The target is a putative ATPase of the AAA+ superfamily from Bacteroidales.

Target sequence: MKFVDRIDEAARLKDALAREKSSLVVMYGRRRLGKSTLIKRVLSDTDVYFLADRSEGQHQRILLAKVIAQVFSDFDKLTYPDWESIFRAVNYRTDKRFTLCLDEFPYLVEQSPELPSVLQKLVDEKLLKYNLVLCGSSQNMMYGLFLDSTAPLYGRADDSLILLHLYMGVLMK

Starting binder: HLTNEEKIALLDEKFQEKNKKFKKKAEEMDEEEREEIKTKLMEHGFAFQRARRKNDYEEAKKYMDKMLELMNEVLQ

This is the structural model for those sequences.
């Protein structure tokens, strides 16, 4: 896949992340459609991209803290007992606009079912000082997390991006 | 007289009622057909939410109608 064919998607993501207020952005794209490549090209070197695995929740937080420590030194010298604590800790480390991307967000929810409610609280109370990008490649999981009104994050995305399969003749027209 | 917010909330209620039926039917669908339709619903659903944040009833209705049309095709 070429970035030339995704110029509009990159511009939309950049615009969403450049707003004065912090944004919650949701991205969906099947594997191999260039979602992670697009995100990494848009993020700056002071932003964080984290790809979740399916390990248990405390280990997922340890891995996230290590990735964050690449930008905010010593971030991984603390243990974060829950998701709220790690998200709020990032607030105290940034003095600039900052984006945290959680790729394969549904894998985090599988291990920590409370996570959508934690984020709902943080978003509704305006307690995050940075941009949050939540990504997934499972259409069924992302549909359930963001389009079902019983889901805590329903209606909370400030912007969204869906990466479609590119047929050169169809998508370029 | 209903406000745009109230009219949009009624659209959302109609979607949620039909979505319950659609989700059950979708479990019976071929995996690739299900993914194609749910991806289109996600695209329109997020567009609906953007219109809702702008309190734009006409735009919200446009995307809701597209979602309902897709779901009706599956449910019939």
């Amino acid at each position: 896949m070429k970035f030339v064919d995704r110029i509009d998607e990159a511009a939309r993501l950049k615009d969403a992340l450049a707003r004065e207020k912090s944004s919650l952005v949701v991205m969906y794209g099947r594997r191999r459609l260039g979602k992670s490549t697009l995100i990494k090209r848009v993020l700056s070197d002071t932003d964080v991209y984290f790809l979740a695995d399916r390990s248990e929740g405390q280990h997922q937080r340890i891995l996230l803290a290590k990735v964050i420590a690449q930008v905010f030194s010593d971030f991984d010298k603390l243990t974060y007992p829950d998701w709220e604590s790690i998200f709020r800790a990032v607030n105290y480390r940034t003095d600039k606009r900052f984006t945290l991307c959680l790729d394969e967000f549904p894998y985090l929810v599988e291990q920590s079912p409370e996570l959508p409610s934690v984020l709902q609280k943080l978003v509704d109370e305006k307690l995050l000082k940075y941009n949050l990008v939540l990504c997934g490649s499972s259409q069924n999981m992302m549909y359930g997390l963001f389009l079902d009104s019983t889901a805590p994050l329903y209606g909370r995305a400030d912007d969204s991006l869906i990466l479609l399969h590119l047929y050169m003749g169809v998508l370029m027209k | 007289h209903l406000t745009n917010e109230e009219k949009i909330a009624l659209l959302d209620e109609k979607f949620q009622e039909k979505n319950k039926k659609f989700k059950k039917k979708a479990e019976e669908m071929d995996e690739e057909e299900r993914e194609e339709i749910k991806t289109k619903l996600m695209e329109h659903g997020f567009a609906f939410q953007r219109a809702r944040r702008k309190n734009d009833y006409e735009e919200a209705k446009k995307y809701m109608d597209k979602m309902l049309e897709l779901m009706n095709e599956v449910l019939q």

Every structure here, and every gain, loss or tie in binding, is a computed estimate rather than a measurement.

The first candidate makes the change K38->F in the binder's second helix, where the lysine packs against target Q139 and Y143 and hydrogen-bonds to N140. Is it predicted to bind more strongly than the starting design, more weakly, or the same?

Result: More strongly in the prediction, so it becomes the reference, the running best on which changes are made. F38 gives up the hydrogen bond but lies against all three residues. Covering this patch with a nonpolar side chain probably matters more than the polar link.

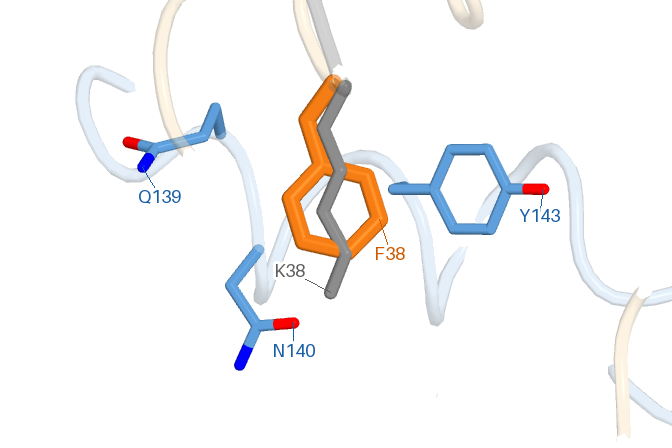
K38->F beside target Q139, N140 and Y143, with the old side chain gray, the new one orange and target residues blue. Throughout, dashed lines are the polar contacts of just the one model drawn; a bond that most other predictions lack is treated as absent in the text.

Binder E31, also in the second helix, only grazes target Q139. Does E31->R retain, exceed or fall short of the reference's predicted binding?

Result: It retains it, and the reference stands. R31 finds no lasting partner, so charge seems to matter little here.

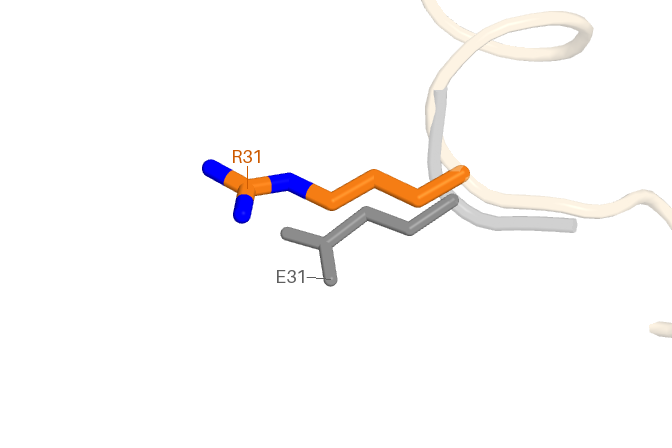
E31->R, with no target residue near enough to draw.

Binder E35 hydrogen-bonds to target Y28, forms a salt bridge with R30 and touches Q139. Further along the helix, F46 sits among target V26, F146, L147, A157 and S160. Is predicted binding better with E35->D and F46->L together?

Result: No, worse. D35 keeps only the salt bridge, while L46 shifts toward target Y28 and I162, leaving V26, F146 and A157. Leucine may fill this largely hydrophobic site less well, but either change could be responsible.

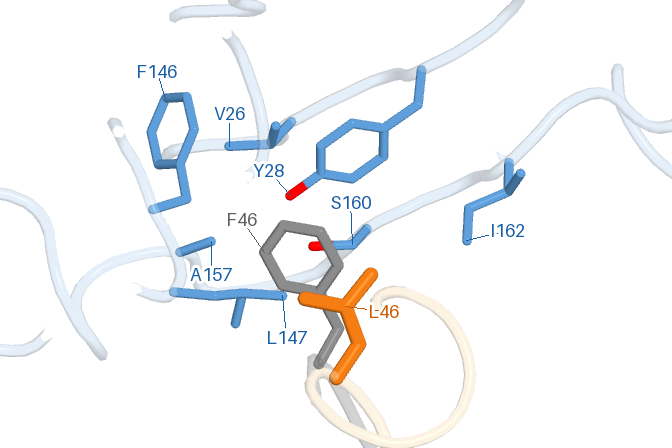
F46->L among target V26, Y28, F146, L147, A157, S160 and I162.

E35->A removes the binder carboxylate that engages target Y28 and R30. Which bin does the prediction fall in: stronger, weaker or no change?

Result: No change, and glutamate stays. A35 merely rests against target Q139, suggesting that the lost hydrogen bond and salt bridge contribute little overall.

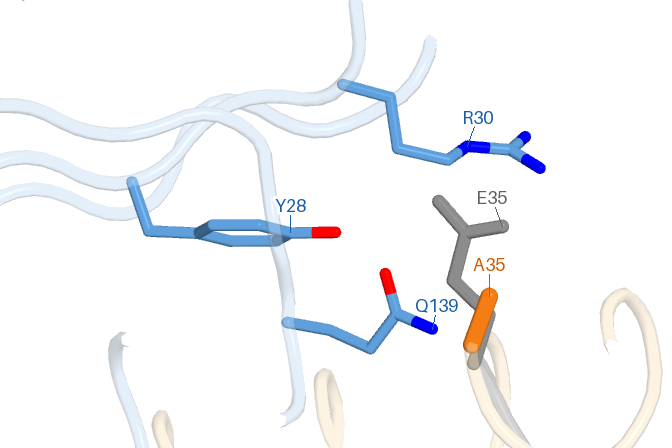
E35->A near target Y28, R30 and Q139.

Binder R53, late in the second helix, packs against D158 in a target loop. Does R53->K exceed, match or fall short of the reference in predicted binding?

Result: It exceeds it and becomes the reference. K53 hydrogen-bonds to the backbone of target A157, so the smaller charged group may suit this loop. Binder E35 also moves from target R30 toward S138 and the Q139 backbone, so the gain need not be local.

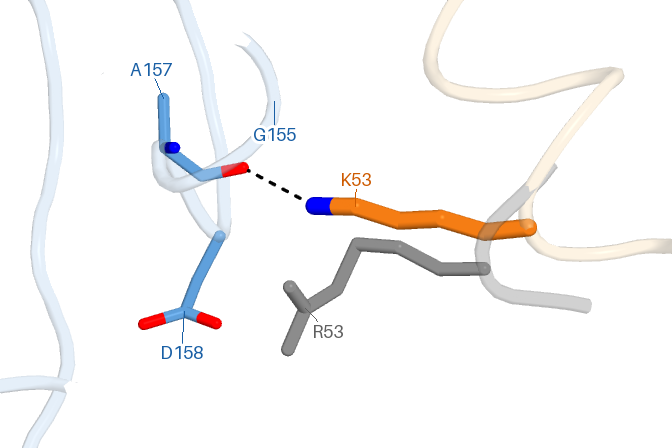
R53->K beside target G155, A157 and D158.

Binder E35 now touches target S138 and Q139 and hydrogen-bonds to the backbone of Q139 and N140. Does E35->D alone improve predicted binding?

Result: No, it worsens it. D35 only packs against Q139, apparently too short to make those backbone bonds. Since alanine was tolerated earlier, the cost may lie in a poorly paired charge and depend on its surroundings.

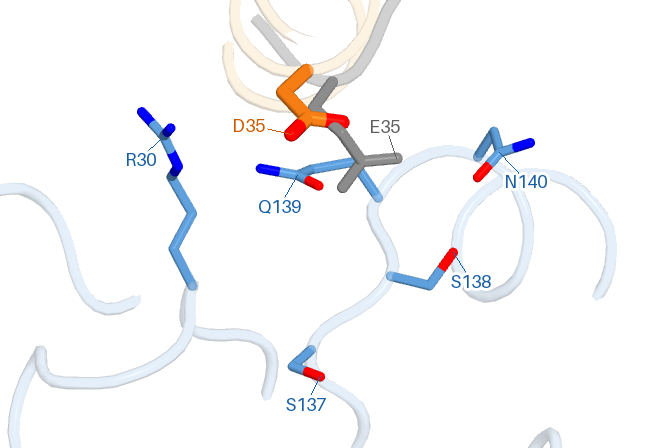
E35->D near target R30 and S137 through N140.

Take that same glutamate and binder Q49, which hydrogen-bonds to target Y154 and packs against it and G155. Are E35->D and Q49->H together predicted to give a stronger binder, a weaker one or no change?

Result: A weaker one. D35 trades the backbone bonds for a salt bridge with target R30, and H49 keeps the packing without the hydrogen bond. E35->D already loses ground alone, so histidine cannot be singled out.

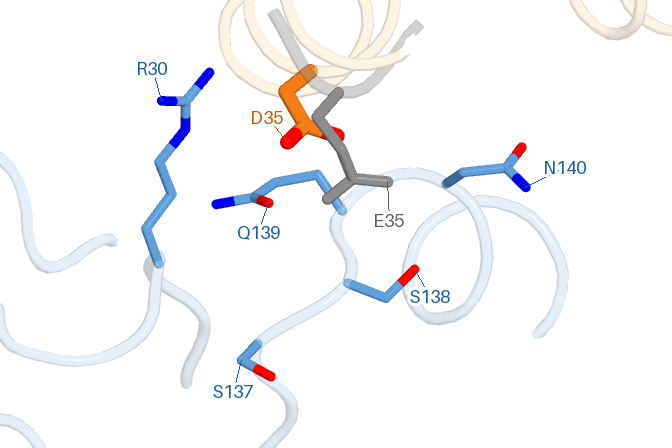
E35->D, shown with target R30, S137, S138, Q139 and N140.

In the binder's first helix, Q16 rests against target S149. Does Q16->K retain, exceed or fall short of the reference's predicted binding?

Result: It retains it, and the change is set aside. K16 hardly reaches S149, while binder F15 now touches that serine, perhaps compensating.

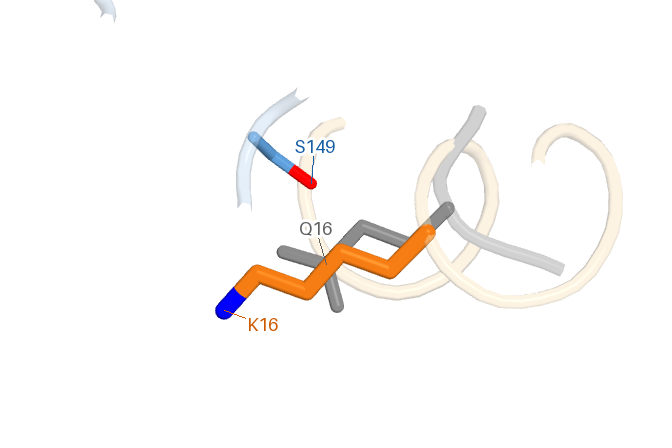
Q16->K beside target S149.

Binder L41, in the second helix, packs against target Y143. Is the binder predicted to do better with L41->V?

Result: No, about the same, so the reference keeps leucine. Valine still reaches Y143, and a smaller hydrophobic side chain seems sufficient.

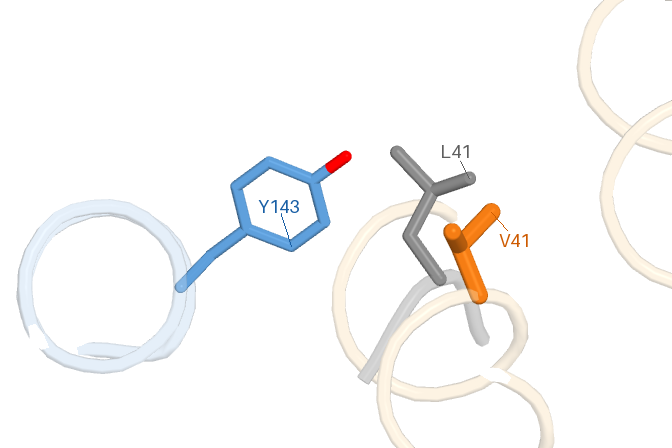
L41->V against target Y143.

Binder K23, in the first helix, touches target D148 and forms a salt bridge with it. Where does the prediction put K23->R: stronger, weaker or unchanged?

Result: Unchanged, and lysine stays. R23 preserves the salt bridge and leans on target Y143. Either positive side chain appears to serve the aspartate.

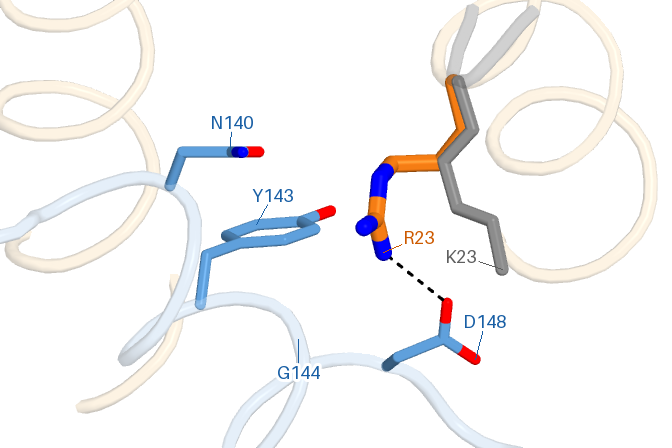
K23->R near target N140, Y143, G144 and D148.

The next candidate pairs E35->D with F38->N. In the reference, binder E35 bonds to the target backbone at Q139 and N140, and F38 covers those residues and Y143. Does its predicted binding exceed, match or fall short of the reference's?

Result: It falls short. D35 loses the backbone bonds, while N38 touches Q139 and Y143 and hydrogen-bonds to N140. That polar link evidently fails to offset the aspartate's cost.

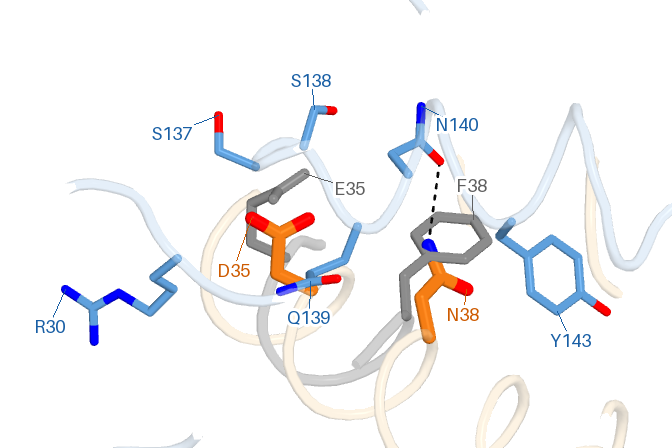
E35->D and F38->N near target R30, S137 through N140, and Y143.

Now combine E35->D with F38->L, again replacing the binder glutamate bonded to the target backbone and the ring covering target Q139, N140 and Y143. Is predicted binding better?

Result: Yes, better, and both changes enter the reference. L38 keeps the ring's partners and D35 touches Q139. Binder T39 gains a hydrogen bond to target Q139 and packing on I162, and Q49 swaps its bond to Y154 for the F146 backbone. Because E35->D alone is unfavorable, leucine makes the difference in this setting, possibly by letting the helix settle more closely.

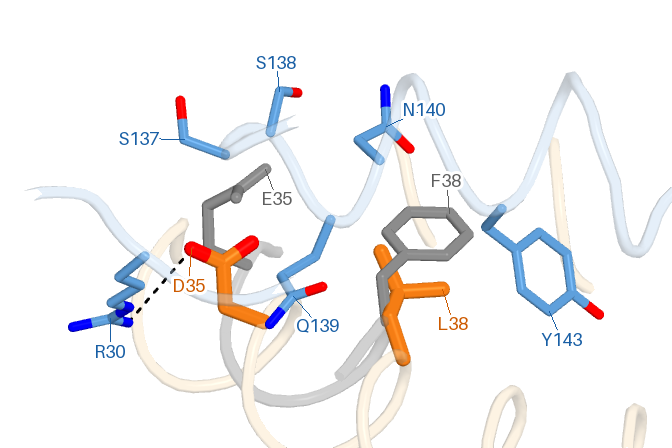
E35->D and F38->L near target R30, S137 through N140, and Y143.

Binder L38 covers target Q139, N140 and Y143, while F46 contacts V26, Y28, F146, L147, A157 and S160. Do L38->T and F46->N give stronger, weaker or unchanged predicted binding?

Result: Far weaker in the prediction. T38 touches only Y143. N46 hydrogen-bonds to S160 but abandons the other partners, and binder R50 loses its own bond to that serine. Lost nonpolar packing is the likely cause, though the two changes cannot be weighed separately.

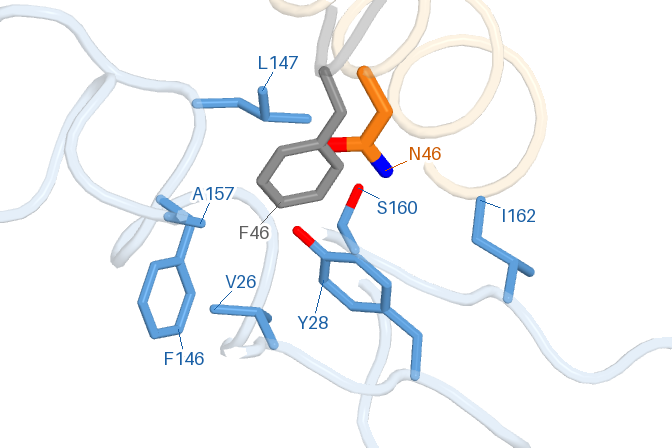
F46->N among target V26, Y28, F146, L147, A157, S160 and I162.

Binder T39 hydrogen-bonds to target Q139 and packs against I162, whereas F48 only brushes Y154. With T39->G and F48->A, does predicted binding hold, rise or fall?

Result: It falls. G39 bonds to Q139 through its backbone but loses I162, and A48 has no stable target contact. The missing packing and glycine's tendency to loosen helices are plausible causes, though F48->A may contribute.

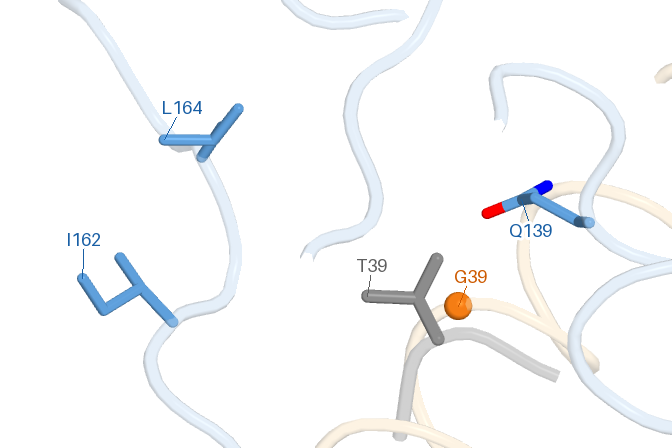
T39->G near target Q139, I162 and L164.

Binder K23 forms a salt bridge with target D148, and L41 rests on Y143. Does making K23->R and L41->V together improve predicted binding?

Result: Yes, and this becomes the reference. R23 keeps the salt bridge, packs against Y143 and D148, and hydrogen-bonds to N140. V41 stays on Y143, and binder N19 gains a bond to D148. Each change was neutral on an earlier reference, so the benefit may require the pair, or the presence of D35 and L38.

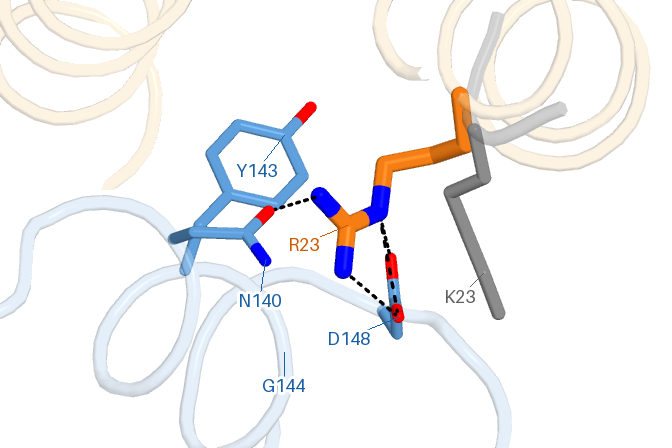
K23->R alongside target N140, Y143, G144 and D148.

That last candidate is the best overall. It carries K23->R, E35->D, K38->L, L41->V and R53->K, and is predicted to bind far better than the start, with a confidently modelled interface.

Final binder: HLTNEEKIALLDEKFQEKNKKFRKKAEEMDEEERDEILTKVMEHGFAFQRARKKNDYEEAKKYMDKMLELMNEVLQ

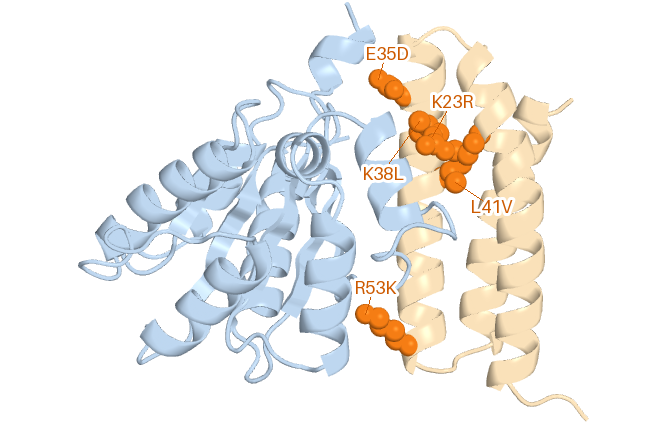
The final complex, with the target pale blue, the binder pale orange and side chains that differ from the start as orange spheres.

The predictions favor a nonpolar core along the binder's second helix. F46 fills the site around target V26, Y28, F146 and L147, beside binder M42, which is never varied. Position 38 does well with phenylalanine or leucine over target N140 and Y143, and leucine is preferred alongside D35. Position 41 accepts leucine or valine against Y143.

Around that core, the predictions favor lysine at binder position 53 for target A157 and D158, and a positive side chain at 23 for D148, with arginine and V41 the best pairing tried. T39 against target I162 and Q49 against the F146 and G155 backbone are worth keeping, although neither is tested alone. Binder positions 16 and 31 tolerate the positive residues tried.

The predictions argue against small polar residues at binder positions 38 and 46 together, and against combining glycine at 39 with alanine at 48. Replacing F46 never features in an improvement, and aspartate at 35 appears in a gain only when leucine occupies 38.